# A nanobody against a RelE/ParE family toxin, edit by edit

We begin with a nanobody of 121 residues, sitting against a largely helical surface of a type II toxin-antitoxin system RelE/ParE family toxin from Gordonibacter urolithinfaciens. Every structure and binding outcome here comes from computation, not experiment.

Here is the target: MPKVIISEEFVEATAEVYSERVFNDLYRLVEMLEALPELGSTELPYAIKKRFGKDCRKIVIAPFDILYRYDKVEDTVYVAALIHQRRVH

And here is the starting design: QVQLQESGGGLVQAGGSLRLSCAASRSLSSNDIMNWYRQPPGMQRELVATISGERFALYADSVKGRFTISRDRARNTVYLQMNSLKPEDTGVYYCNAKVKRTGTSGRDSYWGQGTQVTVSS

Co-folded model of the target and the binder:
Amino acid sequence: MPKVIISEEFVEATAEVYSERVFNDLYRLVEMLEALPELGSTELPYAIKKRFGKDCRKIVIAPFDILYRYDKVEDTVYVAALIHQRRVH
Amino acid sequence: QVQLQESGGGLVQAGGSLRLSCAASRSLSSNDIMNWYRQPPGMQRELVATISGERFALYADSVKGRFTISRDRARNTVYLQMNSLKPEDTGVYYCNAKVKRTGTSGRDSYWGQGTQVTVSS
């Protein structure tokens, strides 16, 4: 099973998650990525691909987008960001 | 408004293990961030580990793979499991909580009194 590594940016953004339900959904997302690391969408705006890489993937847990990539060689998921869908940054 | 009390420090030989505990005086929300800091002798306090919720942890490079932060929200307690201890890990270890202020975007920082960890060679 792939290892999942969480970025500092992701952890800092969780400070703005006020819903315990969203926290629980995030825990389930990590479990899902351990089983199905390529589940997330690759349809991302150019600005996101420029910042996080062309191989970046997205999963939605409203009102947030979770950005990650999967390194097949290391069998490792890198969770890069948690972004509020209506915030510019 | 939040009181934090550390325990579990002591004297240990290099290569040994200790488990620190930090009890909070009331329950905290998942997005109230919990931290462990340490202050080595004659040095500034430095961040050791951070946890958000019960699962999203970050570590200082100097402790990665040796230390594990965990949080039991039901018991209002944060732990630091310290393995493969080195003399450089000697210092006073502080628990810290960054708690969301009601009605603002700001956070209040609360500190415990610290627990001494001494690692002999």

We number each chain sequentially, without an antibody scheme. In the binder's CDR1 loop, Ser30 hydrogen-bonds to target Glu20, and Asn31 to the target backbone at Ala15 and Val17. In CDR2, Phe56 lies against a hydrophobic patch, Leu58 rests on target Glu8 and Val11, and Arg55 pairs with target Glu31. Framework Arg73 forms a salt bridge with target Glu20, while CDR3 reaches target Ala15 and Tyr18. This design is our first running best.

## p.Thr50Ser

Predicted binding by the p.Thr50Ser variant trails far behind that of the running best. Neither threonine nor serine at this CDR2 position keeps a steady hold on the target, so the contacts don't explain the loss. Perhaps threonine's methyl group supports the binder's own structure. We keep threonine.

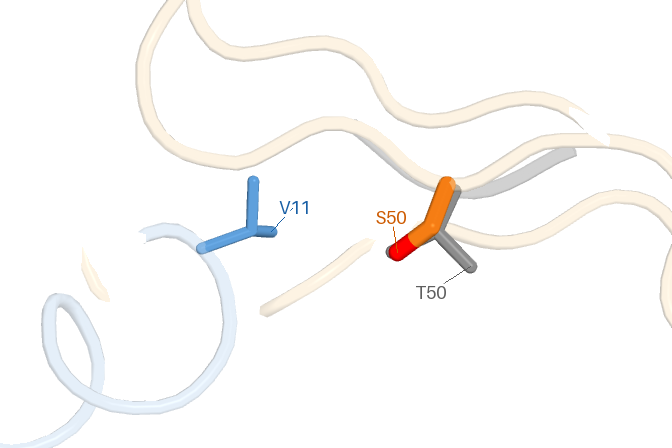
Here is p.Thr50Ser near target Val11, with the old side chain gray, the new one orange and the target blue. Throughout, dashed lines are the polar contacts of just the one model drawn; the description keeps to bonds found in a majority of the models.

## p.Ser30Leu

Taken alone, the p.Ser30Leu variant is expected to bind about as tightly as the running best. Leucine gives up serine's hydrogen bonds to target Glu20 but leans against both Glu20 and Phe23, and binder Leu58 picks up target Ile6. Those hydrogen bonds may be worth little, or the packing may compensate. Serine stays.

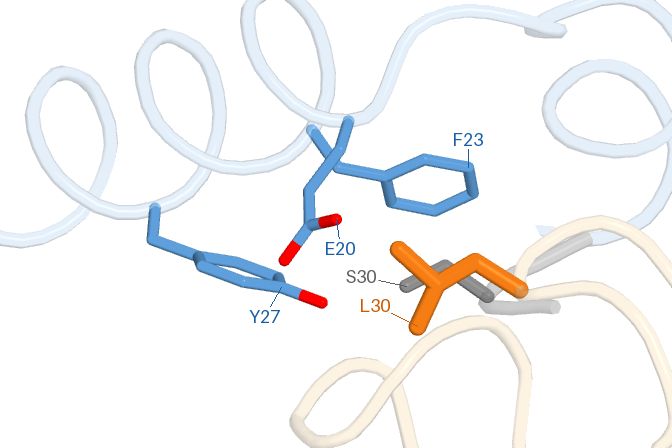
We see p.Ser30Leu with target Glu20, Phe23 and Tyr27.

## p.Arg55Lys

With p.Arg55Lys applied, binding is predicted to be maintained. Lysine does what arginine does, lying along target Tyr27 and forming a salt bridge with Glu31. Either long, positively charged side chain seems to serve, and we continue with arginine.

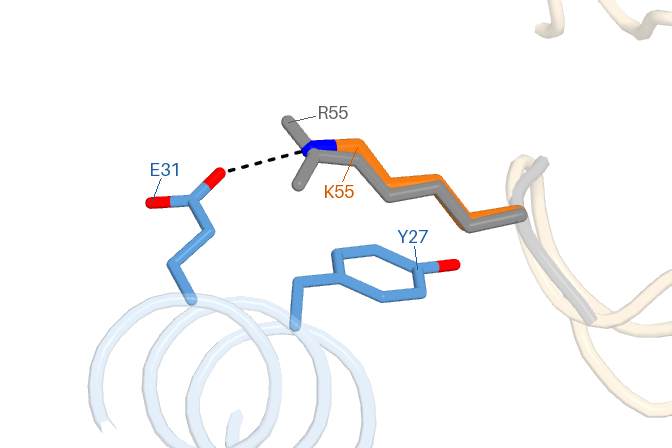
This is p.Arg55Lys beside target Tyr27 and Glu31.

## p.Leu58Ile

With p.Leu58Ile, the modelled binder holds the target more firmly. Both isomers rest on target Glu8 and Val11, so no new partner accounts for the gain. Branching closer to the backbone may fit this surface better, or steady the binder locally. We carry Ile58 forward in the new running best.

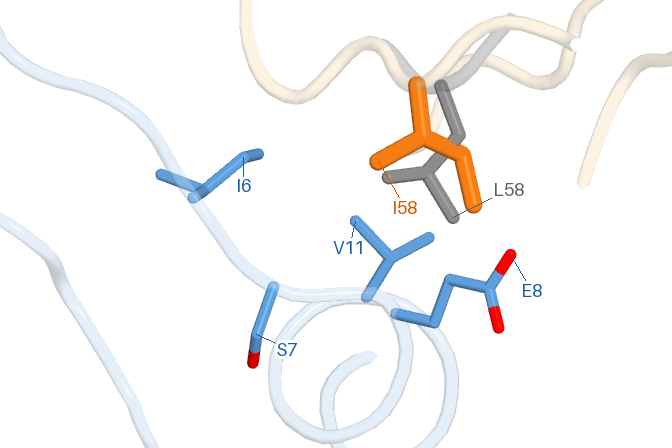
Target Ile6, Ser7, Glu8 and Val11 accompany p.Leu58Ile.

## p.Ile58Trp

The p.Ile58Trp variant is predicted to be a better binder than the running best. Where isoleucine meets target Glu8 and Val11, tryptophan lies against Ser7 and Glu8. Target Val11 is now covered by binder Ile33 and Thr50, while binder Asn31 loses its touch on target Phe23.

A plausible reading is that the broad indole ring suits the start of this target helix, and that neighbouring binder residues settle more closely around the valine. Trp58 goes forward in the running best.

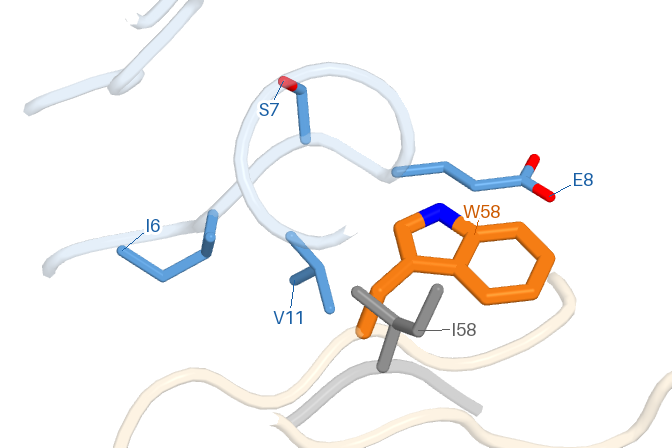
Here p.Ile58Trp appears with target Ile6, Ser7, Glu8 and Val11.

## p.Ser52Thr

With p.Ser52Thr, computed binding weakens. Threonine keeps this CDR2 position's hydrogen bond to target Thr14 and adds packing against Val11 and Phe23. Binder Asn31 regains target Phe23, and binder Arg55 reaches target Val30 and Glu34. Against that, binder Ile33 leaves target Val11, and binder Arg107 leaves target Ala15.

Notice that new contacts need not mean a better fit: the extra methyl may nudge the surrounding interface out of place. We retain serine.

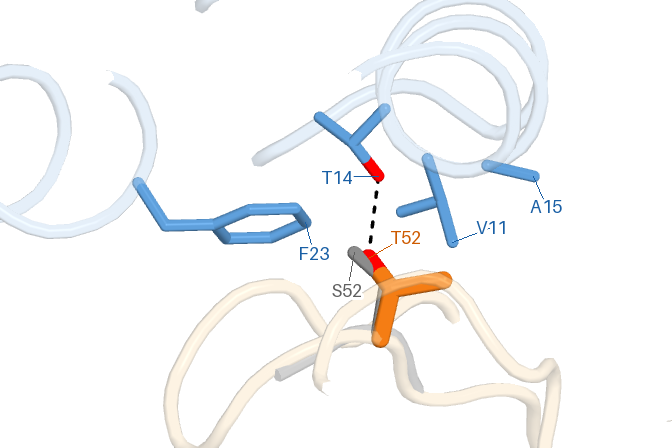
We see p.Ser52Thr among target Val11, Thr14, Ala15 and Phe23.

## p.Gly53Leu

Predicted binding by the p.Gly53Leu variant falls far short of that of the running best. This CDR2 glycine only grazes target Phe23 and Tyr27. With leucine, the binder cannot be placed reliably, so we have no new contacts to read. There may be no room for a side chain, or the loop may need glycine's backbone freedom. Glycine stays.

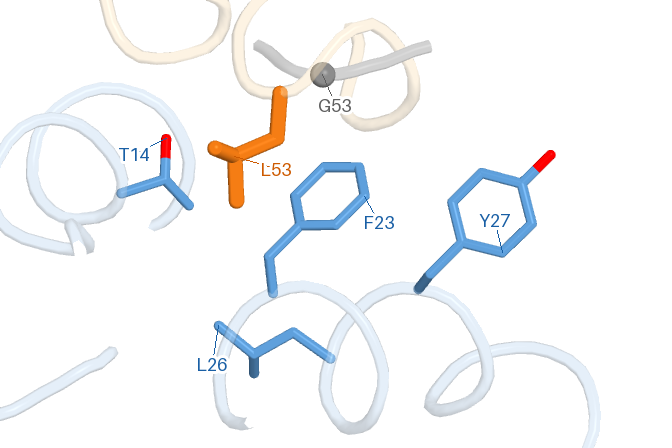
This is p.Gly53Leu with target Thr14, Phe23, Leu26 and Tyr27.

## p.Ser29Tyr

On its own, the p.Ser29Tyr variant is expected to bind about as tightly as the running best. Serine and tyrosine alike merely brush target Glu20. This CDR1 position seems to lie at the rim, where a ring fits but finds little to do. We leave the edit behind.

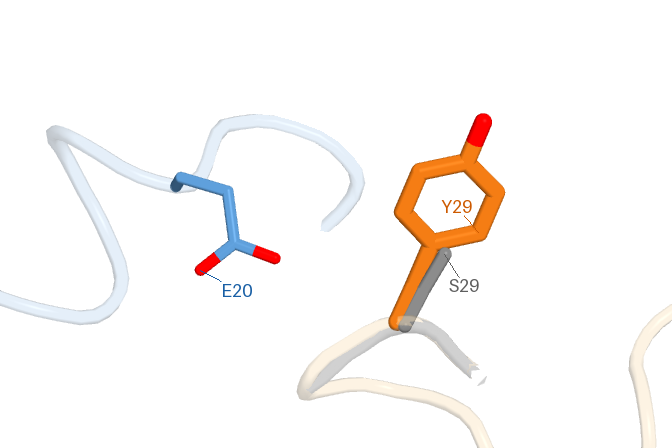
Target Glu20 is drawn beside p.Ser29Tyr.

## p.Phe56Val

With p.Phe56Val applied, predicted binding is greatly reduced. Phenylalanine nestles among target Phe10, Phe23, Leu26 and Tyr27, a nonpolar, largely aromatic patch well suited to a ring. Valine makes no lasting contact, and the binder adopts a different pose. We infer that the ring anchors this arrangement and that valine is too short to replace it, so Phe56 remains.

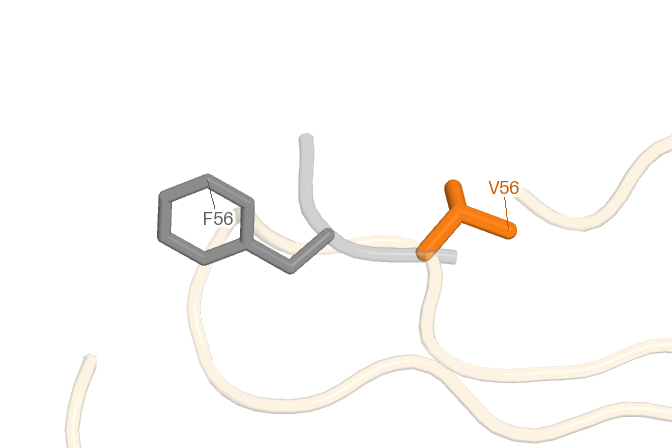
For p.Phe56Val, the old binder is laid onto the new pose, with no target residue close enough to draw.

## p.Arg107His

With p.Arg107His, the modelled binder holds the target about as firmly. In the running best, this CDR3 arginine forms a salt bridge with target Glu12 and rests on Ala15. Histidine keeps only the alanine contact, while binder Lys100 gains a salt bridge to target Glu16. One charge pair may be standing in for another. We keep arginine.

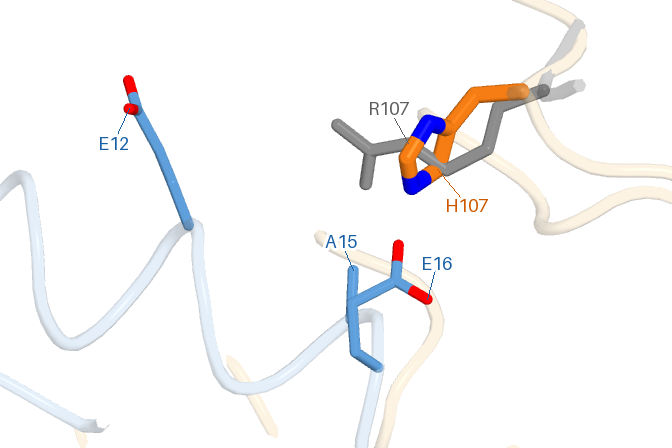
Here is p.Arg107His with target Glu12, Ala15 and Glu16.

## p.Gly53Ala

The p.Gly53Ala variant is predicted to be a far worse binder than the running best. Glycine's light touch on target Phe23 and Tyr27 again gives way to a complex with no trustworthy pose. Alanine adds only a methyl, which suggests that the trouble here goes beyond leucine's bulk. Glycine is retained.

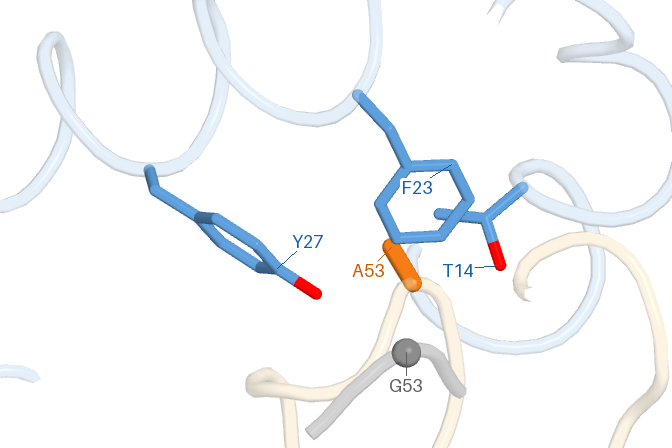
The p.Gly53Ala variant is laid onto the earlier design's pose, beside target Thr14, Phe23 and Tyr27.

## p.Ser30Ala

With p.Ser30Ala, computed binding holds steady. Alanine keeps the contact with target Phe23 and loses the hydrogen bonds to Glu20, this time with nothing gained in exchange. Those bonds therefore look dispensable, perhaps because water satisfies the glutamate just as well. The running best is unchanged.

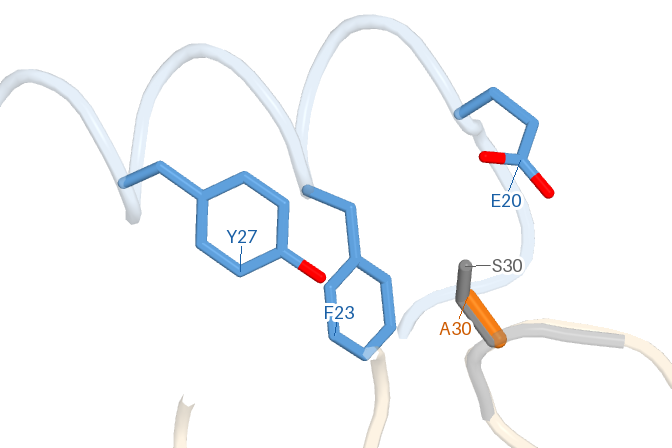
We see p.Ser30Ala near target Glu20, Phe23 and Tyr27.

## p.Gly53Asn

Predicted binding by the p.Gly53Asn variant lags far behind that of the running best. Asparagine presses against target Phe23, which glycine only skims, and the pose shifts. Binder Ile33 gains target Glu12, but binder Ser30 loses both target Glu20 and Phe23. As with leucine and alanine, a side chain here probably crowds the interface or distorts the loop. We stay with glycine.

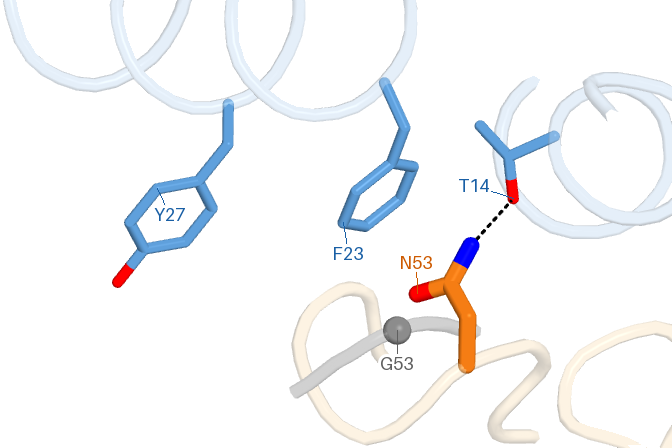
This is p.Gly53Asn with target Thr14, Phe23 and Tyr27.

## p.Arg107Ser

Taken alone, the p.Arg107Ser variant is expected to bind about as tightly as the running best. Serine holds neither of arginine's target partners, Glu12 and Ala15, and binder Lys100 again pairs with target Glu16. Position 107 apparently contributes little that cannot be made up elsewhere. The edit is not carried forward.

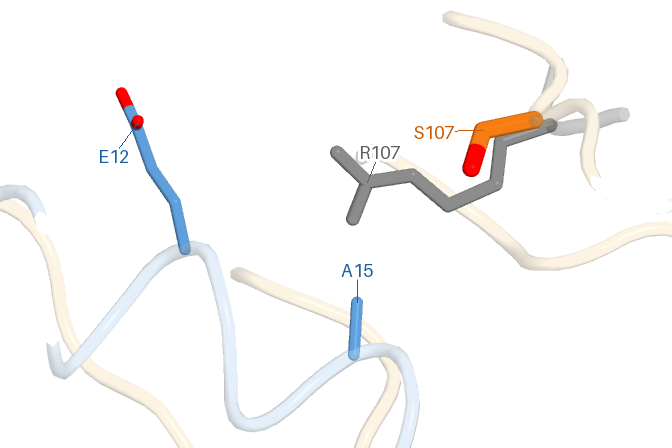
Target Glu12 and Ala15 appear alongside p.Arg107Ser.

## p.Asn31Lys

With p.Asn31Lys applied, predicted binding is sharply reduced. Asparagine fits against target Ala15 and Val17 and hydrogen-bonds to their backbone. Lysine instead lies along target Val17, Tyr18 and Phe23 and forms a salt bridge with Glu20. Binder Phe56 gains target Thr14, while binder Ser30 loses its contacts.

A complementary charge, it seems, cannot replace a short amide matched to the target's backbone. Asparagine stays.

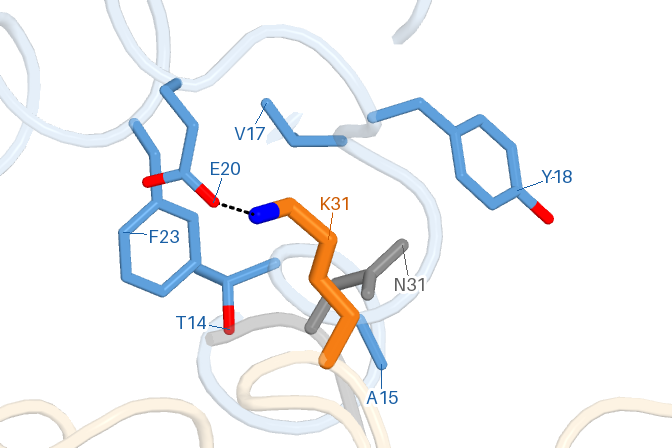
Here is p.Asn31Lys among target Thr14, Ala15, Val17, Tyr18, Glu20 and Phe23.

## p.Arg55Thr

With p.Arg55Thr, the binder is predicted to hold the target far less firmly. No dependable pose emerges, so we can reason only from what is removed. Threonine is short and uncharged, and probably cannot both cover target Tyr27 and reach Glu31, as arginine and lysine do. We keep arginine.

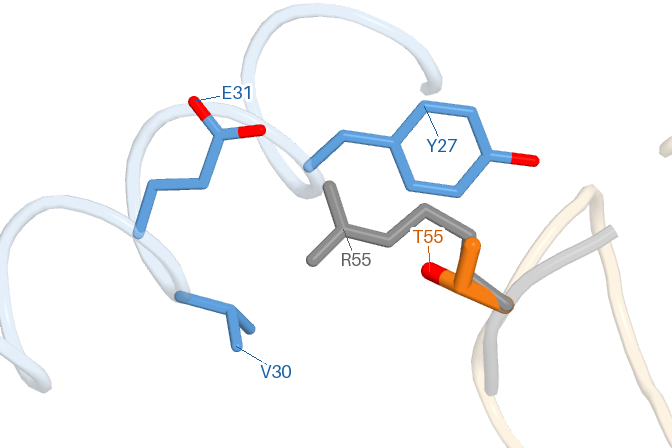
The p.Arg55Thr variant is laid onto the earlier design's pose, with target Tyr27, Val30 and Glu31.

## p.Asn31Tyr

The p.Asn31Tyr variant is computed to be a much worse binder than the running best. Tyrosine rests on target Glu20 and Phe23, abandoning Ala15 and Val17. Binder Ser30 also loses its backbone hydrogen bond to target Glu20, and binder Ile33 slips off target Val11. Tyrosine and lysine both forfeit asparagine's bonds to the target backbone, a likely common cause. Asparagine remains.

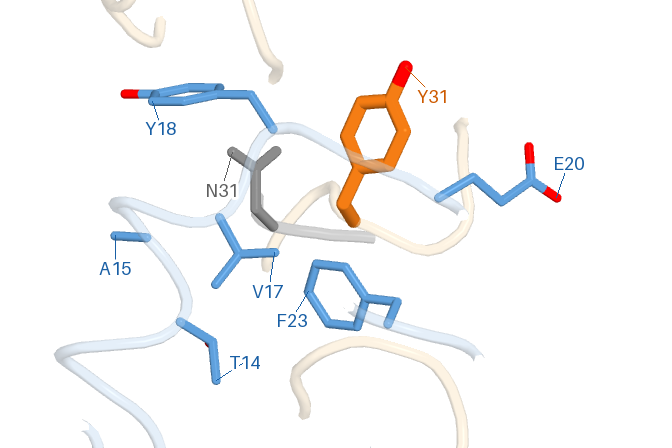
We see p.Asn31Tyr with target Thr14, Ala15, Val17, Tyr18, Glu20 and Phe23.

## p.Ser30Asn

With p.Ser30Asn, predicted binding holds steady. Like serine, asparagine hydrogen-bonds to target Glu20 and touches Phe23. It lacks the backbone bond to Glu20 but adds a hydrogen bond to target Tyr27. This position again seems indifferent to the polar details, and we keep serine.

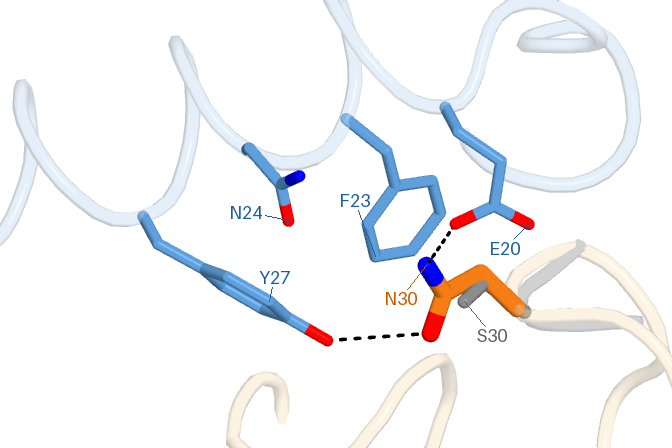
This is p.Ser30Asn beside target Glu20, Phe23, Asn24 and Tyr27.

## The resulting design: p.Leu58Trp

The overall best design differs from the start only by p.Leu58Trp, reached by way of isoleucine. It is predicted to bind far better than the start, and its interface is modelled with confidence.

Here is its sequence: QVQLQESGGGLVQAGGSLRLSCAASRSLSSNDIMNWYRQPPGMQRELVATISGERFAWYADSVKGRFTISRDRARNTVYLQMNSLKPEDTGVYYCNAKVKRTGTSGRDSYWGQGTQVTVSS

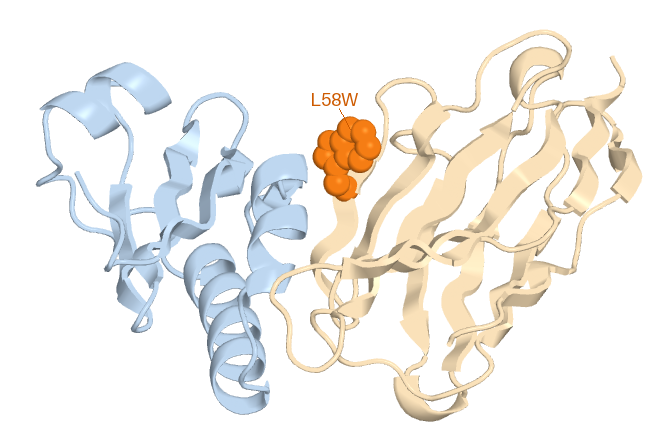
The whole final complex shows the target in pale blue, the binder in pale orange and the p.Leu58Trp side chain as orange spheres.

So what does this target want from a binder? The predictions favor an interface built around CDR2, with the ring of Phe56 against target Phe10, Phe23, Leu26 and Tyr27, and a long positive side chain at binder position 55 spanning target Tyr27 and Glu31. At binder position 58 they prefer tryptophan, lying on target Ser7 and Glu8, to isoleucine, and isoleucine to leucine. In CDR1 they favor Asn31, with its hydrogen bonds to the target backbone.

They also favor keeping the binder's less conspicuous Thr50, Ser52 and Gly53, where a methyl group lost or added is enough to hurt. Binder positions 29, 30 and 107 accept the replacements tried, with no clear gain. What the predictions warn against is shrinking the binder's side chains at 55 or 56, giving position 53 a side chain, or trading the backbone bonds of Asn31 for bulk or charge.